# Fitting a minibinder to a polyhydroxyalkanoic acid system protein

A phenylalanine sits on a helix of the target, a polyhydroxyalkanoic acid system protein from Alphaproteobacteria, in a largely hydrophobic site built from helices and strands. Every structure and binding effect described here is inferred by computation, not observed.

The target sequence is: MSKPVVVTIPHQLGRAEARRRIEEGLGRLTGQFAAMGRTEHAWDGDVMRFAVAAMGQEVTGTIAIADQDVTLNVMLPGFLAMLANKVKGQIQREGQVLLEDKRR

The starting 66-residue minibinder is: SNSALERILGFLFILLILILAFAAGKKAKEKVYEIGKKYIKENFSPEEQKIFYKALDEVYEEVKKQ

Predicted starting complex, target first:
């Protein structure tokens, strides 16, 4: 059945700026995929609930915004969740090194 | 630096859509893949691009096998 895929991304923007940038970025992505599907979102405090409907599929999730990180939580069917988690590990390992090197 | 969060989240959303293309035809898979490659080229440095291209390619190959 469905399993959560959870990705946490650190930031140094603060809550308000992170929220602004995320909403702005979602708007650009919605435009790019308008012919193939749609995205919707709604804010509940500092948590965005989103839905992506594309190619006969629909997925929902959340983006929770905190002062120093953002957490993406997506419910995916088990096989797809396995694929997502495999790639997530690769991105987090390589991306964490890259982000840390940019500090100093 | 100021857009790293936005860029990474955008890539993750594109990757999600490519994963959802699992049930789609070959043309739809290719279209999402091309969008992902363009996004990486436009939003990341050449050093960063290597990481994201590798991830995108891995998902694409798995999606095609299914």
């Amino acid at each position: 059945m469905s399993k959560p895929v959870v990705v946490t991304i650190p930031h140094q923007l603060g809550r308000a700026e992170a929220r602004r940038r995320i909403e702005e970025g979602l708007g650009r992505l919605t435009g790019q995929f308008a012919a193939m599907g749609r995205t919707e979102h709604a804010w509940d405090g500092d948590v965005m609930r989103f839905a992506v409907a594309a190619m006969g599929q629909e997925v929902t999730g959340t983006i929770a915004i905190a002062d120093q990180d953002v957490t993406l939580n997506v419910m995916l069917p088990g096989f797809l969740a396995m694929l997502a988690n495999k790639v997530k590990g690769q991105i987090q390992r390589e991306g964490q090194v890259l982000l840390e090197d940019k500090r100093r | 630096s100021n857009s790293a969060l936005e860029r990474i989240l955008g890539f993750l959303f594109i990757l999600l859509i490519l994963i959802l293309a699992f049930a789609a035809g070959k043309k739809a898979k290719e279209k999402v893949y091309e969008i992902g490659k363009k996004y990486i080229k436009e939003n990341f440095s050449p050093e960063e691009q290597k990481i994201f291209y590798k991830a995108l390619d891995e998902v694409y190959e798995e999606v095609k096998k299914q």

Each trial makes one edit to the template, meaning the best design so far.

## The first and third binder helices

Leu20 lies in the binder's first helix, with no contacts to assign because the starting design has no reliable pose. How does p.Leu20Met alter recognition of the target? Predicted recognition improves greatly, and this design becomes the template. Met20 rests against target Val52, Ala53, Ala54, Gln57 and Val59. Its flexible, unbranched chain probably follows these strands better than forked leucine can.

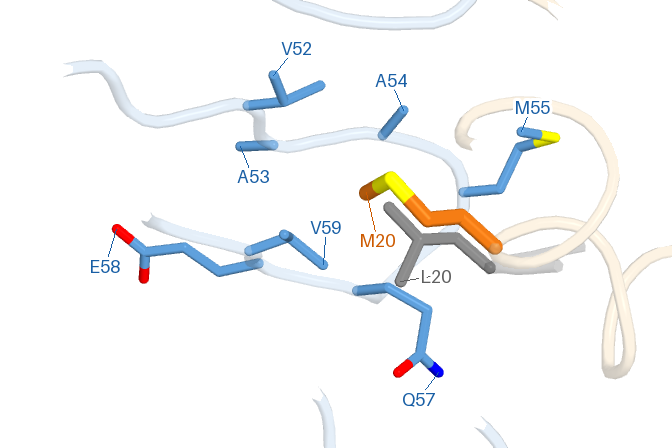
The p.Leu20Met edit near target Val52, Ala54, Gln57 and Val59, with the old side chain gray, the new one orange and target residues blue. Here and below, any dashes link polar atoms that lie close in one sampled model; some don't hold up in repeat predictions, and the text doesn't count them.

Val63, in the binder's third helix, only grazes target Leu83. Could p.Val63Thr boost binding? No, predicted binding falls sharply, and no dependable pose remains. So faint a contact hardly explains this, though a hydroxyl might disturb the binder's own packing.

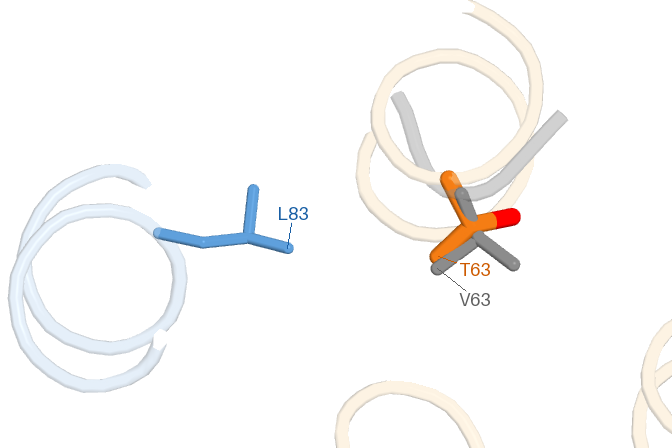
The p.Val63Thr edit beside target Leu83.

Glu6, early in the binder's first helix, lies against target Arg21 and forms a salt bridge with it. Does p.Glu6Asp improve or worsen binding? It worsens it in the prediction. Asp6 keeps both interactions, and binder Leu5 gains target Leu13, so the contacts leave the loss unexplained. Aspartate's weaker taste for helices may matter.

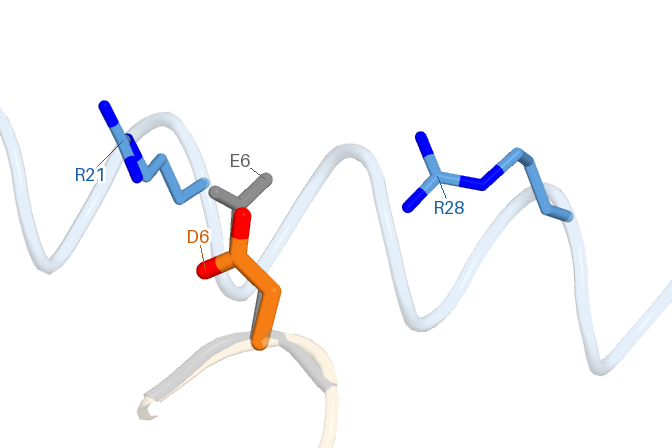
The p.Glu6Asp edit with target Arg21 and Arg28.

One turn along, binder Leu9 nestles against target Ile9 and Ile22. Does p.Leu9Asp leave the target bound more firmly? No, it is predicted to be held far less firmly, and the model cannot place the binder with confidence. Burying a charge between isoleucines is probably too costly.

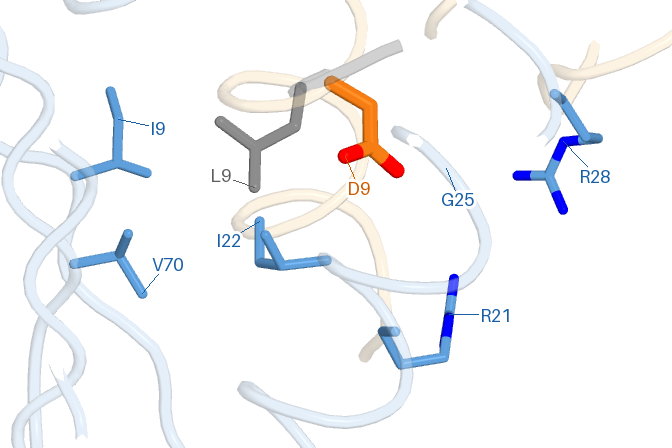
The p.Leu9Asp edit near target Ile9, Arg21 and Ile22.

## The target's strands and neighbouring helices

Ala24, in the loop after the binder's first helix, leans on target Met55. Does the p.Ala24Gly variant lose affinity? Yes, predicted affinity drops steeply. Gly24 scarcely reaches Met55. Binder Ala28 picks up that residue and binder Phe52 meets target Ile91, but contacts with target Leu99, Ala84 and Gln57 disappear. Losing the methyl group may both remove packing and loosen the loop.

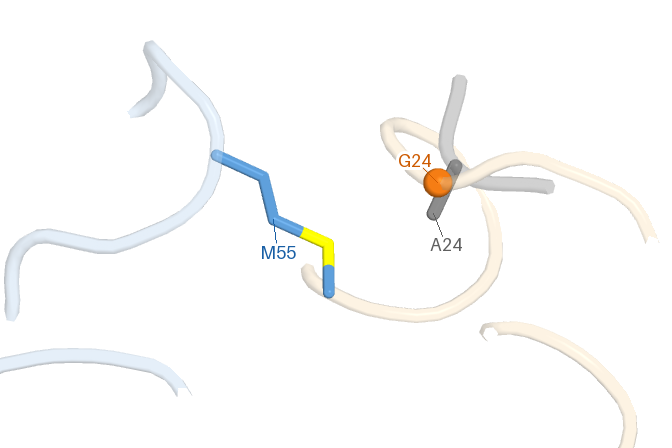
The p.Ala24Gly edit beside target Met55.

Binder Met20 covers the target strands around Val52 and Val59. Is the design a worse binder after p.Met20Lys? Yes, it is expected to bind far worse, and it has no trustworthy pose. Lysine is also long and unbranched, but its charged tip probably suits this mostly nonpolar patch poorly.

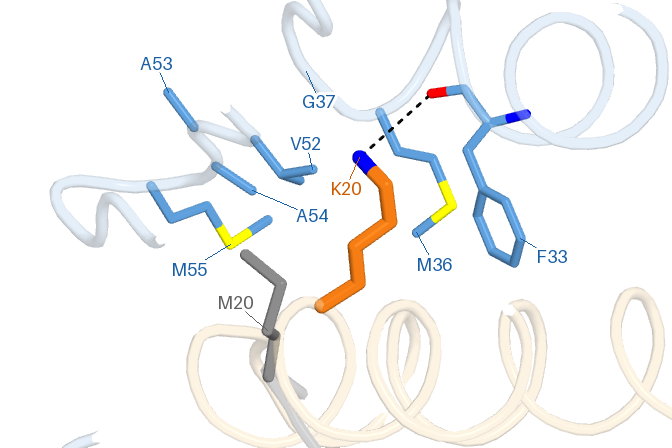
The p.Met20Lys edit near target Phe33, Met36, Val52 and Ala54.

Phe13, midway along the binder's first helix, presses against target Leu26, Leu29 and Phe33. How does p.Phe13Ala alter recognition? Modelled recognition becomes much worse. Ala13 just brushes Leu29, and a new contact between binder Leu16 and target Val74 does not compensate. Removing the ring likely leaves a hollow in the interface.

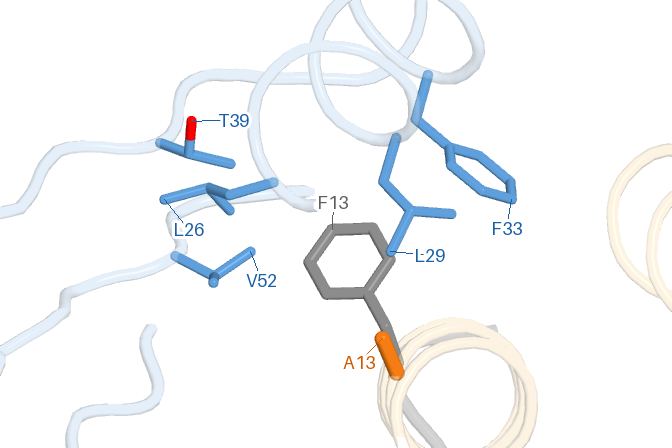
The p.Phe13Ala edit among target Leu26, Leu29 and Phe33.

Binder Ala23, in the loop, makes no steady contact with the target. Could p.Ala23Asn boost binding? Yes, predicted binding improves, and Asn23 joins Met20 in the template. Asn23 only skims target Gln57, while binder Leu16 gains target Val74 and binder Phe22 leaves Gln57. These changes do not clearly explain the gain; asparagine may favor the turn the backbone makes here.

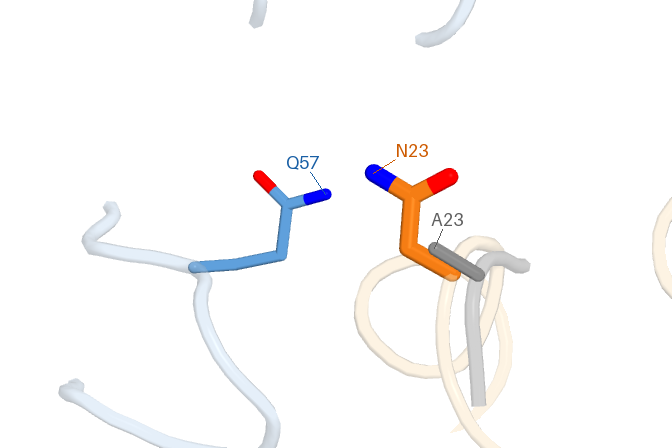
The p.Ala23Asn edit beside target Gln57.

Ile19, late in the binder's first helix, touches target Leu80 and Ala84. Does p.Ile19Val improve or worsen binding? Computed binding worsens. Val19 keeps Leu80 but misses Ala84, and binder Leu16 and Glu47 lose target Val74 and Leu98, respectively. One carbon shorter, valine seems to lack the necessary reach.

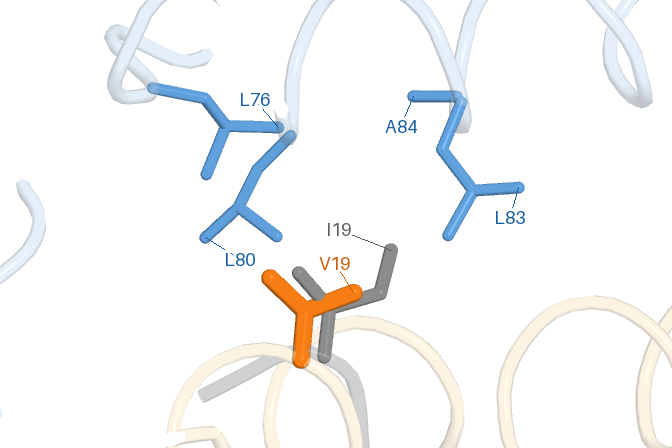
The p.Ile19Val edit near target Leu80 and Ala84.

In the template, binder Phe13 still meets target Leu26, Leu29 and Phe33. Does p.Phe13Glu hold the target more firmly? No, the predicted grip is far weaker, and the pose becomes uncertain. Taken with the alanine trial, this suggests that the position needs both bulk and nonpolar character.

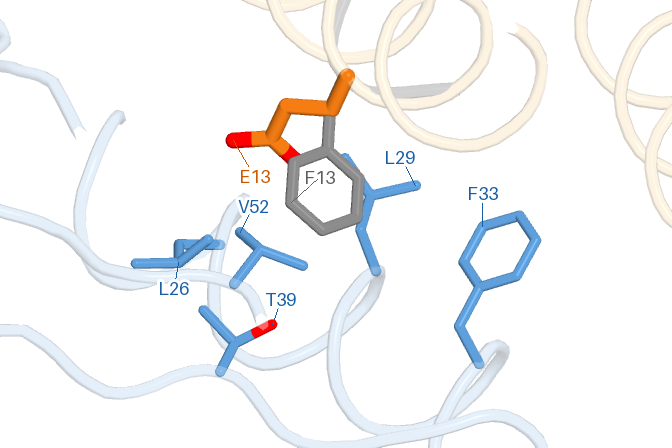
The p.Phe13Glu variant laid onto the template's pose, near target Leu26, Leu29 and Phe33.

## The binder's amino terminus and the target's last helix

Ser3, just ahead of the binder's first helix, contacts target Leu13. Does the p.Ser3Asn variant lose affinity? Yes, predicted affinity declines. Asn3 leaves Leu13 and barely meets target Arg21. Binder Glu6 switches its salt bridge from target Arg21 to Arg28, binder Leu5 gains target Ala18, and binder Met20 loses target Ala53. The larger side chain may nudge the helix out of place.

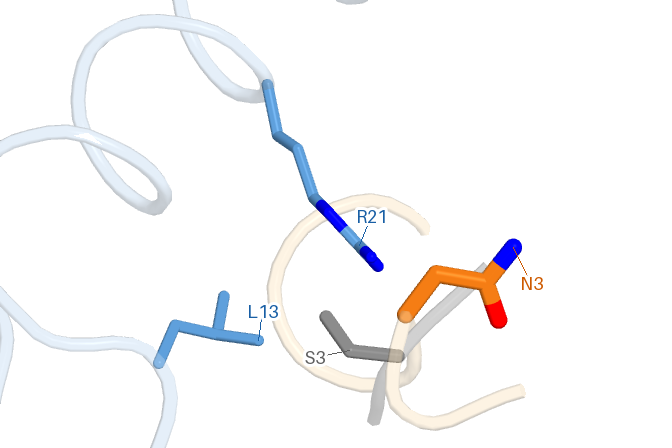
The p.Ser3Asn edit with target Leu13 and Arg21.

Arg7, in the binder's first helix, has no lasting target contact. Is the design a worse binder after p.Arg7Leu? Yes, it is predicted to bind worse. Leu7 reaches target Gly95 and Leu99, but the pose shifts. Binder Ser3 loses target Leu13, and binder Leu5 trades target Ile9 and His11 for Leu13, Ala18 and Arg21. The new hydrophobic contact apparently comes at the expense of a better fit.

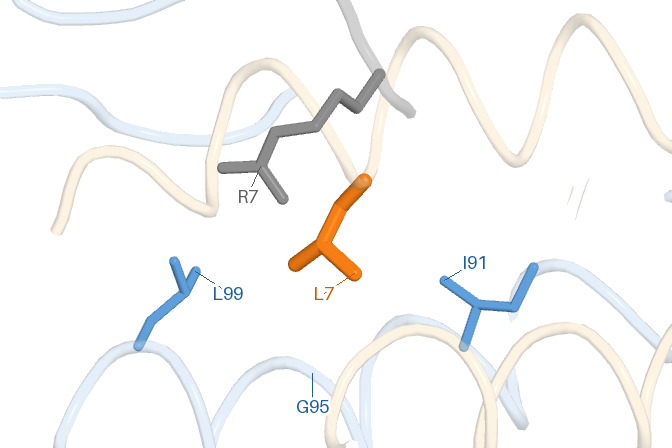
The p.Arg7Leu edit near target Gly95 and Leu99, with the old binder laid onto the new pose.

Ser45, in a loop before the binder's third helix, also has no steady partner on the target. How does p.Ser45Asp alter recognition? Predicted recognition is essentially unchanged, and the template keeps serine. Asp45 finds no partner either, although binder Leu5 gains target Ala18. The added charge probably stays in solvent.

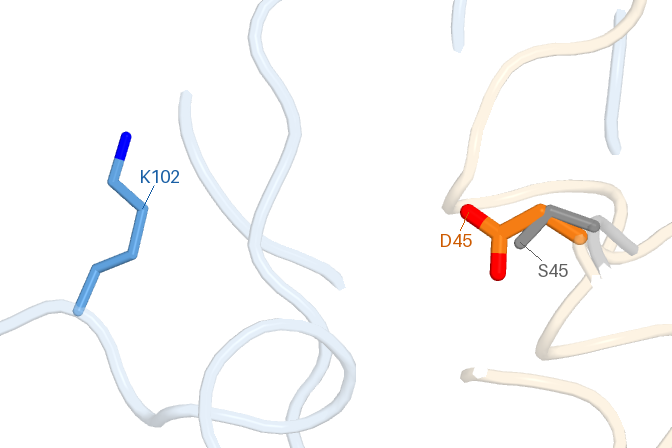
The p.Ser45Asp edit and target Lys102.

Ile8, in the binder's first helix, bridges target Ile9 and Leu99. Could p.Ile8Leu boost binding? No, modelled binding weakens. Leu8 retains only Ile9, and binder Glu47 loses target Leu98. The two side chains have the same size, so the position of the branch is the likely cause.

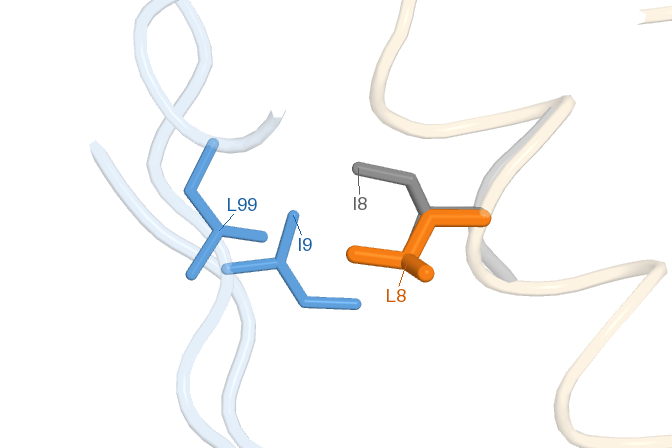
The p.Ile8Leu edit with target Ile9 and Leu99.

Binder Glu6 still packs and pairs with target Arg21. Does p.Glu6Pro improve or worsen binding? The prediction is worse. Pro6 touches Arg21 without a salt bridge, and binder Leu5 gains target Ala18. Since aspartate keeps the bridge and also falls short, glutamate may offer the best combination of charge, length and helical preference.

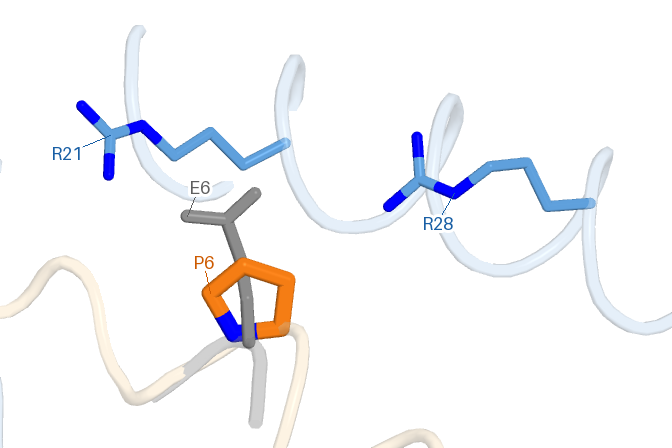
The p.Glu6Pro edit with target Arg21 and Arg28.

Ala55, in the binder's third helix, sits against target Ile91. Does p.Ala55Ser leave the target bound more firmly? No, less firmly, according to the model. Ser55 exchanges Ile91 for target Val87 and a hydrogen bond to target Gln90. Among other rearrangements, binder Glu47 and Lys54 lose target Leu98 and Gln90, respectively. The hydrogen bond seems not to repay the disturbed packing.

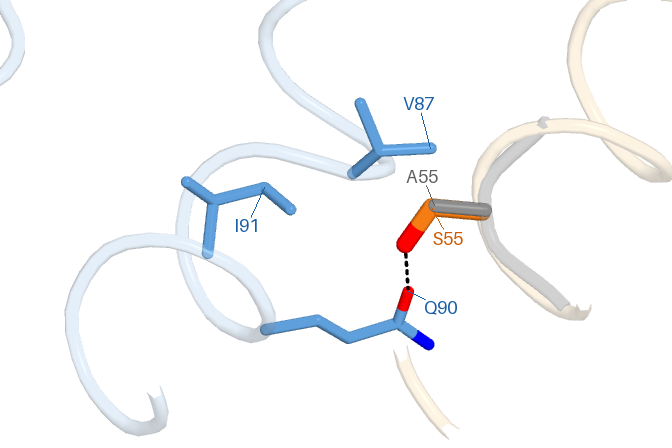
The p.Ala55Ser edit near target Val87, Gln90 and Ile91.

## The whole interface

The best design carries p.Leu20Met and p.Ala23Asn. It has a confident modelled pose and is predicted to bind far better than the start.

Its sequence is: SNSALERILGFLFILLILIMAFNAGKKAKEKVYEIGKKYIKENFSPEEQKIFYKALDEVYEEVKKQ

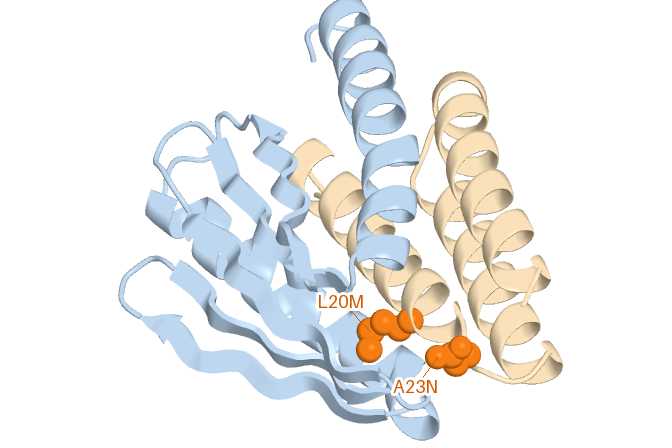
The final complex, with the target pale blue, the binder pale orange and side chains that differ from the start as orange spheres.

The predictions favor a binder whose first helix lays closely fitted nonpolar side chains along the site. Binder position 20 suits flexible, uncharged methionine against the target's strands, position 13 a large ring against target Leu26, Leu29 and Phe33, and position 9 leucine against target Ile9 and Ile22. Isoleucine at binder positions 8 and 19 reaches target residues that close relatives miss.

Around this core, the models prefer alanine at binder positions 24 and 55, facing target Met55 and Ile91. They also favor binder Glu6 paired with target Arg21, along with binder Ser3, Asn23 and Val63, while position 45 accepts serine or aspartate. They disfavor charges in the hydrophobic core, trimming side chains that already pack, and new contacts that displace the existing fit.